Designing a minibinder for the DNA-binding domain of ModE

The target is the DNA-binding domain of ModE from the Bacteroidota/Chlorobiota group.

Target sequence: MFLNPLKTQLLQEIKKSGSLSGAAKEMNISYQHVWTMIDEMNRIAPSPLVQKQRGGSNGGGTVISGYGERMLQEYLIIQAEIKKVVDQINVEINL

Starting binder sequence: SIDFENMDLEELRKAIKELADDPGNQKELLKAILYFLMKYGGNIKALKKFMKLMKRFIRLQAADDDDDEDAELLEALAEAEAFLARRGKAEEDS

Computed backbone of the complex, before any changes:
């Protein structure tokens, strides 16, 4: 098991910016903390979620993998379903 | 650890609302919902559907070599499975 809210936010920010430093700034955490989370996710998961592009023509970068994208989407779907259940419980009129 | 099992309906609804407002409390939120559905849901299909959702969540949650949080969710699921087995037995025997 390898995702939580903070790690999910990191994946989203990496996807948006393509940069670990950009993600660190948006999340207001250190670059070293970002590296620690990436290393942990990639160690625990069955396949890497985040990888560097080595020797890229435009100076390399950080990319979310295909596996990482699928796991991110699954997590977001689960979160939406939890919210729907919470909303149903909090409404006194049955929806 | 919060004792959802002994909460009444109003207490449990309030706890769920408060837990839902804090993303750091998702495991406690899931436990609270599970107990709500067992005690007050009145709909076994909804309970079973939510148990499947909890299992999907557990598969994706980060494992930090600290299995206490996952163990609590798995224990709550086991209680729900026992609850369903008792209800299923009663219905088959009737």
């Amino acid at each position: 098991m390898f995702l939580n809210p903070l790690k999910t936010q990191l994946l989203q920010e990496i996807k948006k910016s393509g940069s670990l430093s950009g993600a660190a700034k948006e999340m207001n955490i250190s670059y070293q903390h970002v590296w620690t989370m990436i290393d942990e996710m990639n160690r625990i998961a069955p396949s890497p979620l985040v990888q560097k592009q080595r020797g890229g023509s435009n100076g390399g970068g950080t990319v979310i993998s295909g596996y990482g994208e699928r796991m991110l989407q699954e997590y977001l779907i689960i979160q939406a379903e939890i919210k729907k259940v919470v909303d149903q419980i909090n409404v006194e009129i049955n929806l | 650890s919060i004792d959802f099992e002994n909460m009444d309906l109003e207490e449990l609804r309030k706890a769920i609302k408060e837990l839902a407002d804090d993303p750091g409390n998702q495991k406690e939120l899931l436990k609270a919902i599970l107990y709500f559905l067992m005690k007050y849901g009145g709909n076994i299909k909804a309970l079973k559907k939510f148990m499947k959702l909890m299992k999907r969540f557990i598969r994706l949650q980060a494992a930090d070599d600290d299995d206490d949080e996952d163990a609590e969710l798995l224990e709550a699921l086991a209680e729900a499975e026992a609850f369903l087995a008792r209800r299923g037995k009663a219905e088959e025997d009737s």

All structures and binding effects described here are computed predictions, not measurements.

1. What does lysine do in place of the binder's Leu53? In the starting design, our first reference, this third-helix leucine lies against the target's Ile78, Glu81 and Ile82. The replacement is predicted to diminish binding greatly, and no reliable bound arrangement emerges. Burying a charge against two isoleucines is probably too costly, even with a glutamate nearby.

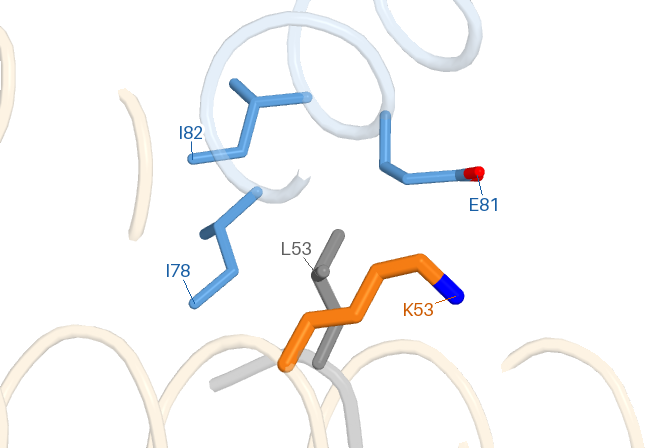
Lysine in place of Leu53 beside Ile78, Glu81 and Ile82, with the old side chain gray, the new one orange and target residues blue. Each close-up shows one of several predicted models, with close polar atoms joined by dashes; the description keeps to bonds found in a majority of the models.

2. How does tryptophan fare in place of Phe50? This third-helix residue touches the target's Val85. The candidate scores level with the reference and is set aside. The larger ring also reaches target Ile82, but the binder's Phe57 loses target Ile78, so gains and losses may cancel.

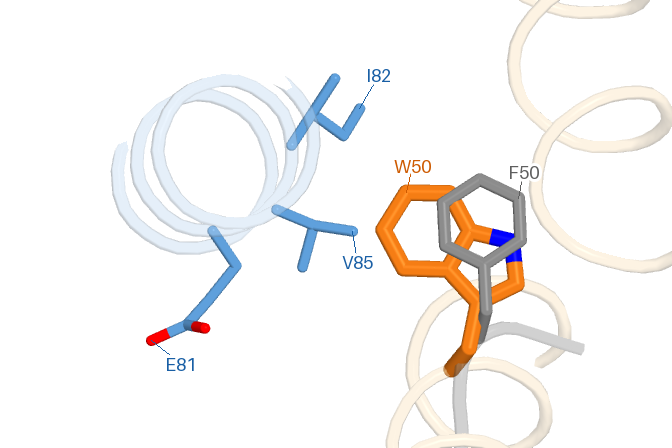
Tryptophan in place of Phe50, with target Glu81, Ile82 and Val85.

3. What follows from proline in place of Lys17? The lysine, in the first helix, only grazes the target's Asn90. Predicted binding is essentially unchanged, and lysine stays. Proline sits closer against Asn90, and the binder's Tyr40 meets target Asn94 and Leu95, but these peripheral contacts seem to add little.

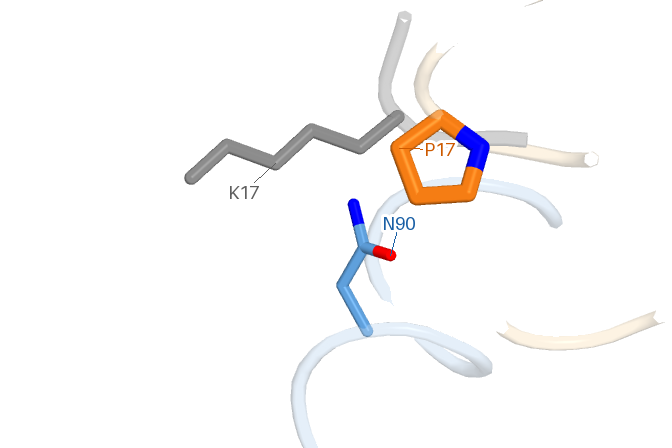
Proline in place of Lys17, with target Asn90.

4. What about aspartate in place of Ala62? This loop alanine touches the target's Phe2 and forms backbone hydrogen bonds with its Met1 and Leu3. The candidate scores about the same as the reference and is not kept. Aspartate loses those bonds and merely brushes Phe2, which suggests that this pairing with the target's N-terminus is dispensable.

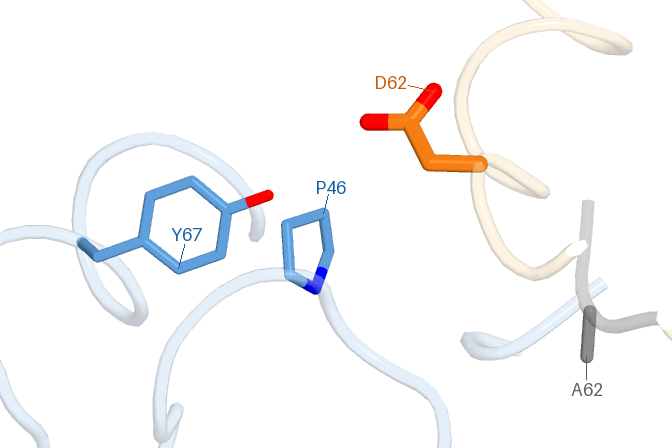
Aspartate in place of Ala62, with target Pro46 and Tyr67 and the old binder overlaid on the new pose.

5. What happens with methionine in place of Phe36? From the second helix, the phenylalanine rests on the target's Ile89. Predicted binding holds steady, and the reference stands. Methionine covers the same isoleucine, so a nonpolar side chain appears sufficient here, aromatic or not.

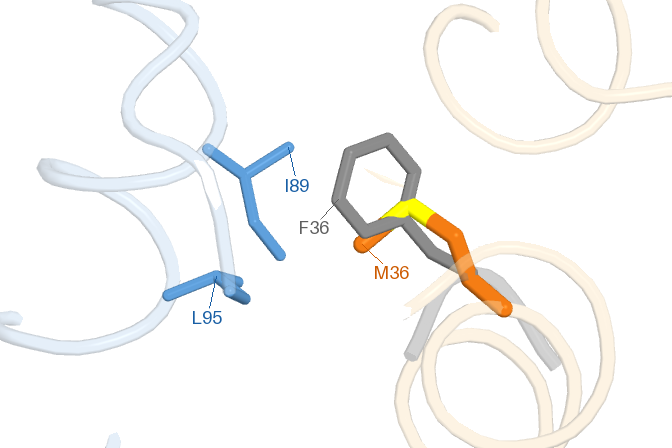
Methionine in place of Phe36, with target Ile89 and Leu95.

6. How does the binder fare with glutamine in place of Leu30, tyrosine in place of Arg56 and alanine in place of Leu60? On the target, Leu30 touches Ile82, while Arg56 lies along Ile78 and forms a salt bridge with Glu74. Leu60 contacts Phe2, Glu74, Tyr75 and Ile78, and its backbone bonds to Phe2 and Leu3. The candidate scores below the reference and is dropped. Glutamine still meets Ile82, tyrosine trades the salt bridge for a hydrogen bond, and alanine hardly reaches the target. Lost charge pairing and lost nonpolar bulk could both contribute.

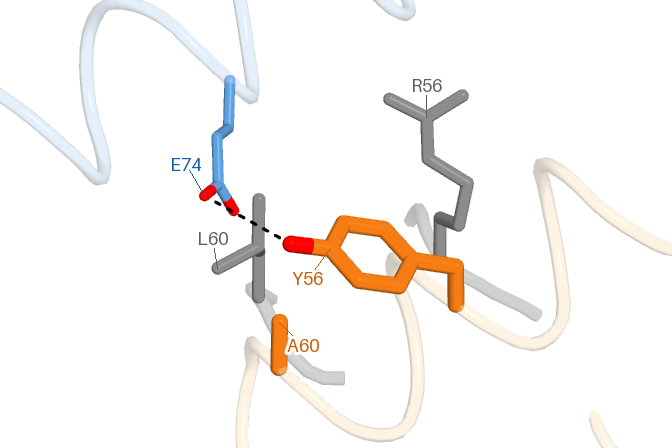
Alanine in place of Leu60 and tyrosine in place of Arg56, with target Glu74 and the old binder overlaid on the new pose.

7. What does methionine alone do in place of Leu30? This second-helix leucine sits against the target's Ile82. No real change in binding is predicted, so leucine remains. Methionine keeps the contact, as one would expect from a similarly sized nonpolar residue.

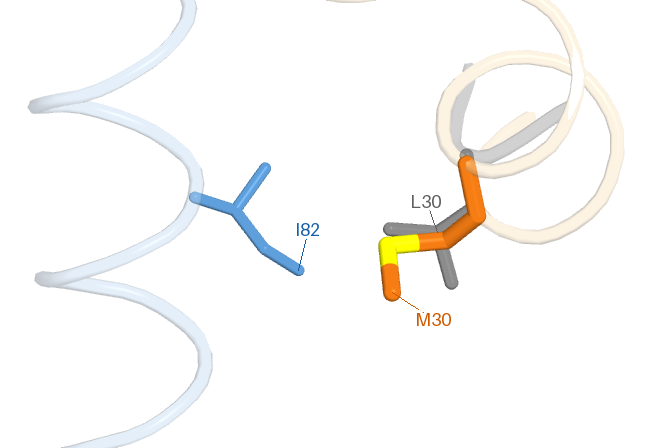
Methionine in place of Leu30, with target Ile82.

8. What comes of isoleucine in place of Pro23? The proline, in the loop between the first two helices, lightly touches the target's Pro5. The candidate scores on a par with the reference and is left behind. Isoleucine makes fuller contact with Pro5, but this small patch apparently offers little reward.

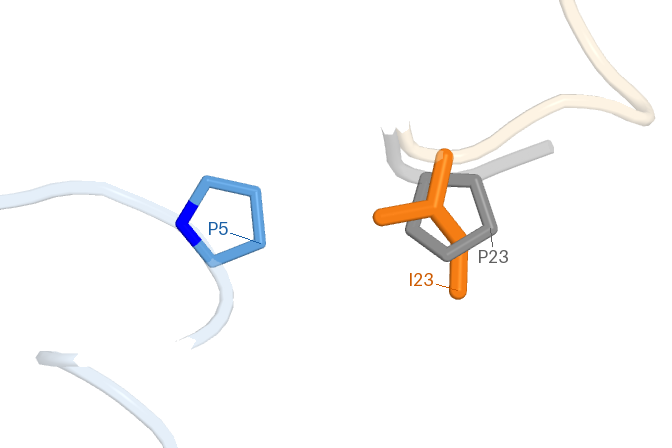
Isoleucine in place of Pro23, with target Pro5.

9. What results from isoleucine in place of Phe50, glutamine in place of Phe57 and tyrosine in place of Leu60? Along the third helix, Phe50 meets target Val85, Phe57 meets target Ile78, and Leu60 spans target Phe2, Glu74, Tyr75 and Ile78. Together the replacements are predicted to diminish binding sharply, and none is kept. Isoleucine holds Val85, but glutamine scarcely reaches Ile78 and tyrosine settles on target Met71 and Glu74. The binder shifts, losing its contacts with target Val86 and its hydrogen bond to target Gln79. Uncovering Ile78 is a plausible cause, though no single replacement can be blamed.

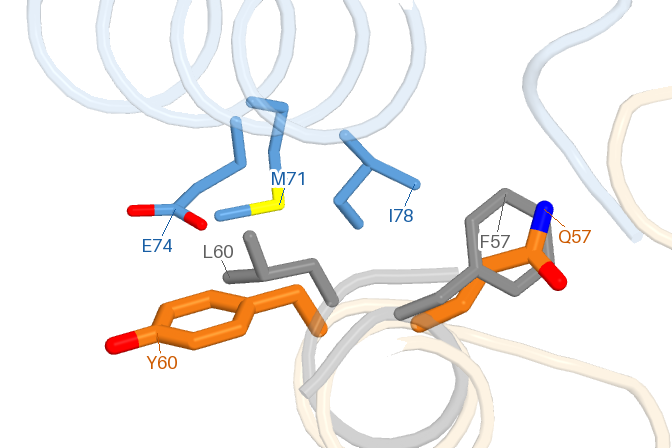
Tyrosine in place of Leu60 and glutamine in place of Phe57, with target Met71, Glu74 and Ile78 and the old binder overlaid on the new pose.

10. What is the effect of asparagine in place of Gln61? At the end of the third helix, glutamine hydrogen-bonds to the backbone of the target's Met1, Phe2 and Leu3. Predicted binding stays much the same, and glutamine is retained. Asparagine simply rests against Met1 without those bonds, again suggesting that they count for little.

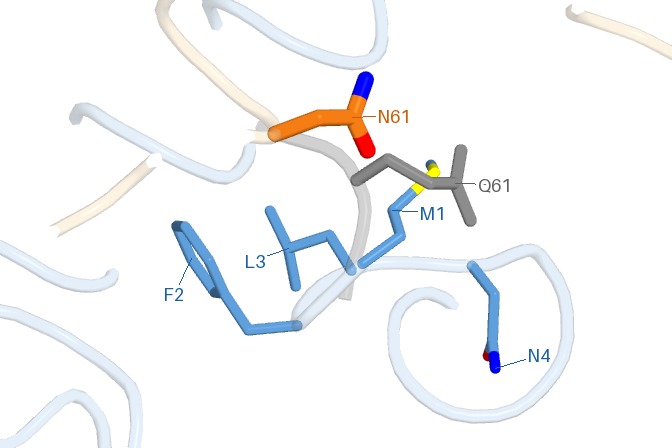
Asparagine in place of Gln61, with target Met1, Phe2, Leu3 and Asn4.

11. What about glutamate in place of Leu30, lysine in place of Phe57 and leucine in place of Ala62? The old residues touch the target's Ile82, Ile78 and first three residues, respectively. This candidate scores below the reference, which stays. Glutamate and lysine still meet their isoleucines, Leu62 keeps only a backbone bond to target Met1, and the binder's Leu60 loses target Phe2 and Ile78. Charges on a nonpolar surface are a likely cost, although these replacements are not tested separately.

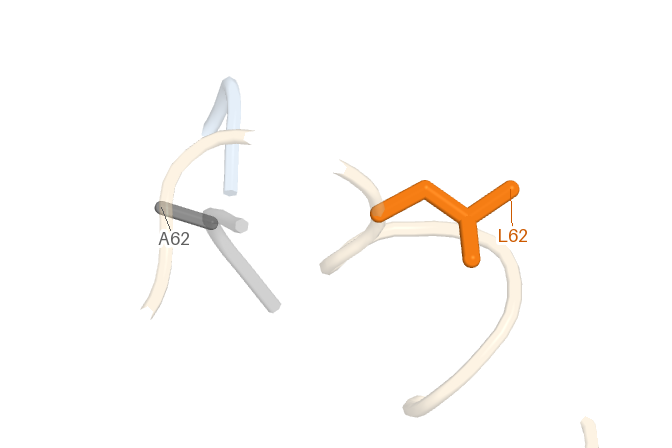
Leucine in place of Ala62, with the old binder overlaid on the new pose and no target residue near enough to draw.

12. What happens with threonine in place of Gln26, histidine in place of Asn43 and valine in place of Asp70? Gln26, in the second helix, hydrogen-bonds to the target's Gln79, while loop residue Asn43 and fourth-helix Asp70 have no lasting target contact. The combination is predicted to boost binding greatly and becomes the reference. Threonine keeps the hydrogen bond, and the other two remain off the interface. The binder's Leu29 gains target Ile82, its Phe57 gains Met1, and its Leu60 trades Phe2 for Leu3. A shorter side chain at 26 may let the helices seat better, but the contacts do not fully explain so large a gain or assign it to one replacement.

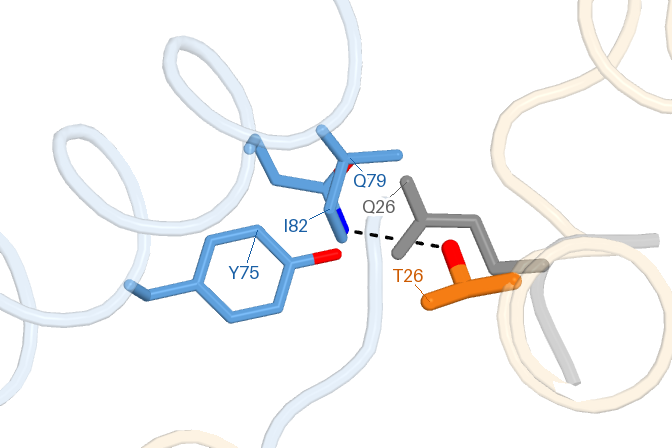
Threonine in place of Gln26, with target Tyr75, Gln79 and Ile82.

13. How do glycine in place of Glu10, threonine in place of Leu60 and methionine in place of Leu73 fare together? Glu10 has no regular target partner, Leu60 now lies against target Leu3, Met71, Glu74 and Tyr75, and Leu73 skims target Met1. The candidate scores below the reference and is discarded. Gly10 and Met73 add no contacts, threonine only grazes the leucine's former partners, and the bond from the binder's Thr26 to target Gln79 disappears. The smaller residue at 60 may underfill its site, though glycine could also loosen the first helix.

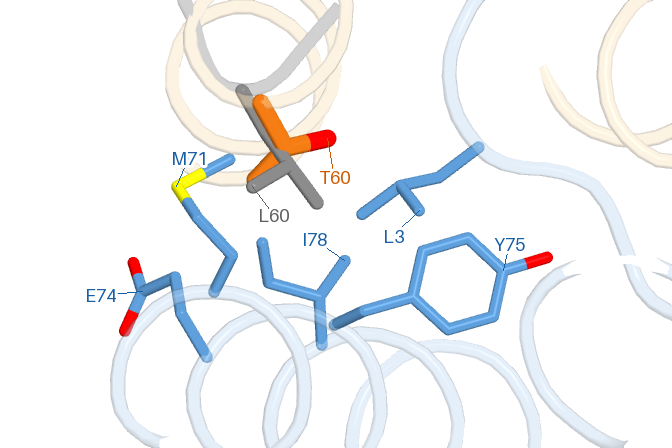
Threonine in place of Leu60, with target Leu3, Met71, Glu74, Tyr75 and Ile78.

14. What does methionine do in place of Ala63? This alanine, in the loop after the third helix, touches the target's Phe2. The replacement is predicted to boost binding, and this candidate takes over as the reference. Methionine keeps Phe2 and extends to target Ile44, probably burying nonpolar surface that alanine cannot reach.

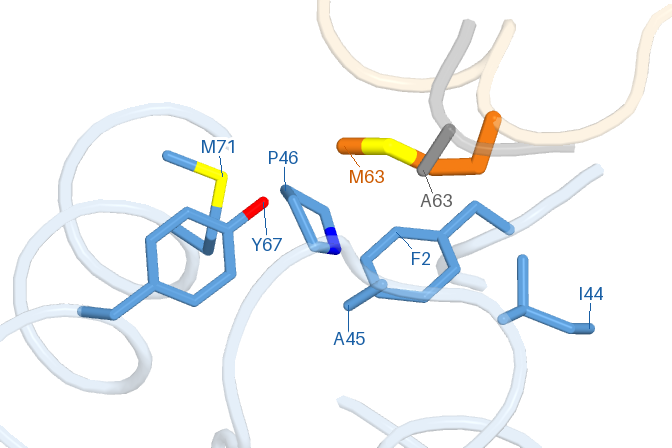
Methionine in place of Ala63, with target Phe2, Ile44, Ala45, Pro46, Tyr67 and Met71.

15. What follows from lysine in place of Arg56? The arginine lies against the target's Glu74 and Ile78 and forms a salt bridge with the glutamate. Predicted binding diminishes, so arginine stays. Lysine keeps Ile78 but loses Glu74, and the binder's Thr26, Leu29 and Leu60 each lose a target contact. Positive charge alone seems insufficient, perhaps because the bridge needs arginine's reach and broad guanidinium group.

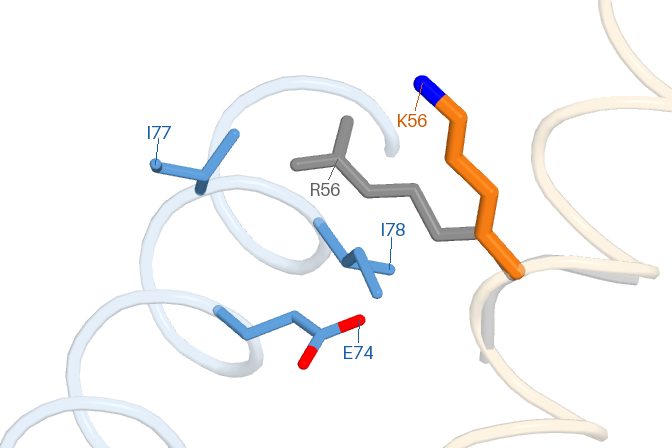
Lysine in place of Arg56, with target Glu74, Ile77 and Ile78.

16. What comes of leucine in place of Tyr40? This second-helix tyrosine has no persistent contact with the target. The candidate scores about even with the reference and is not adopted. Leucine just brushes the target's terminal Leu95, probably too lightly to matter.

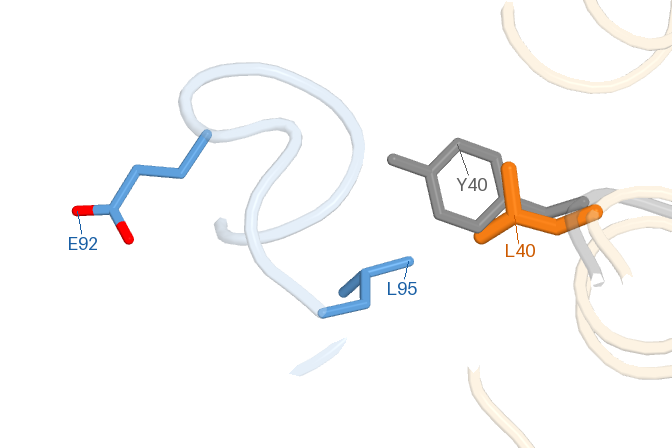
Leucine in place of Tyr40, with target Glu92 and Leu95.

The best design is candidate 14, which carries Thr26, His43, Met63 and Val70. It scores far above the starting design, and its interface is predicted with confidence.

Final binder sequence: SIDFENMDLEELRKAIKELADDPGNTKELLKAILYFLMKYGGHIKALKKFMKLMKRFIRLQAMDDDDDEVAELLEALAEAEAFLARRGKAEEDS

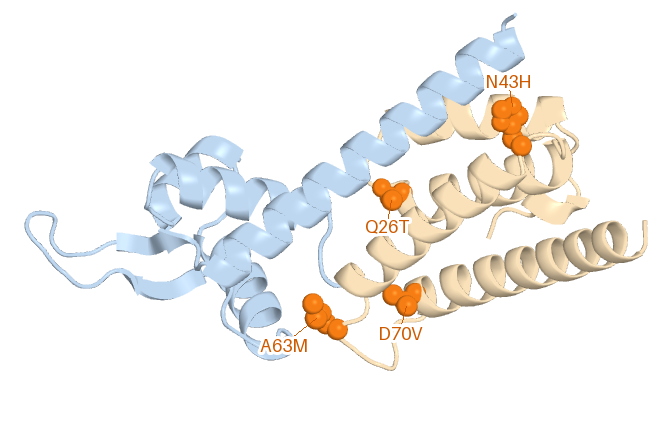
The final complex, with the target pale blue, the binder pale orange and side chains that differ from the start as orange spheres.

The predictions favor nonpolar cover for the target's helical stripe of Ile78, Ile82, Val85, Val86 and Ile89. The binder supplies it with Leu53 at the center, supported by Ile16, Ala20, Leu29, Leu30, Ile33, Phe36, Phe50 and Phe57. Methionine is tolerated at 30 or 36, and tryptophan at 50. Leucine is preferred at 60, since every candidate replacing it scores lower, though each carries other replacements too.

Around that stripe, the predictions favor arginine at binder position 56 for target Glu74, and a long nonpolar side chain at 63 for target Phe2 and Ile44. Threonine at 26, bonded to target Gln79, is favored as a set with His43 and Val70. They argue against lysine at 53 or 56 and, less certainly, against polar or charged residues at 30 and 57. Extra contact with target Pro5, Asn90 or Leu95 brings no predicted gain.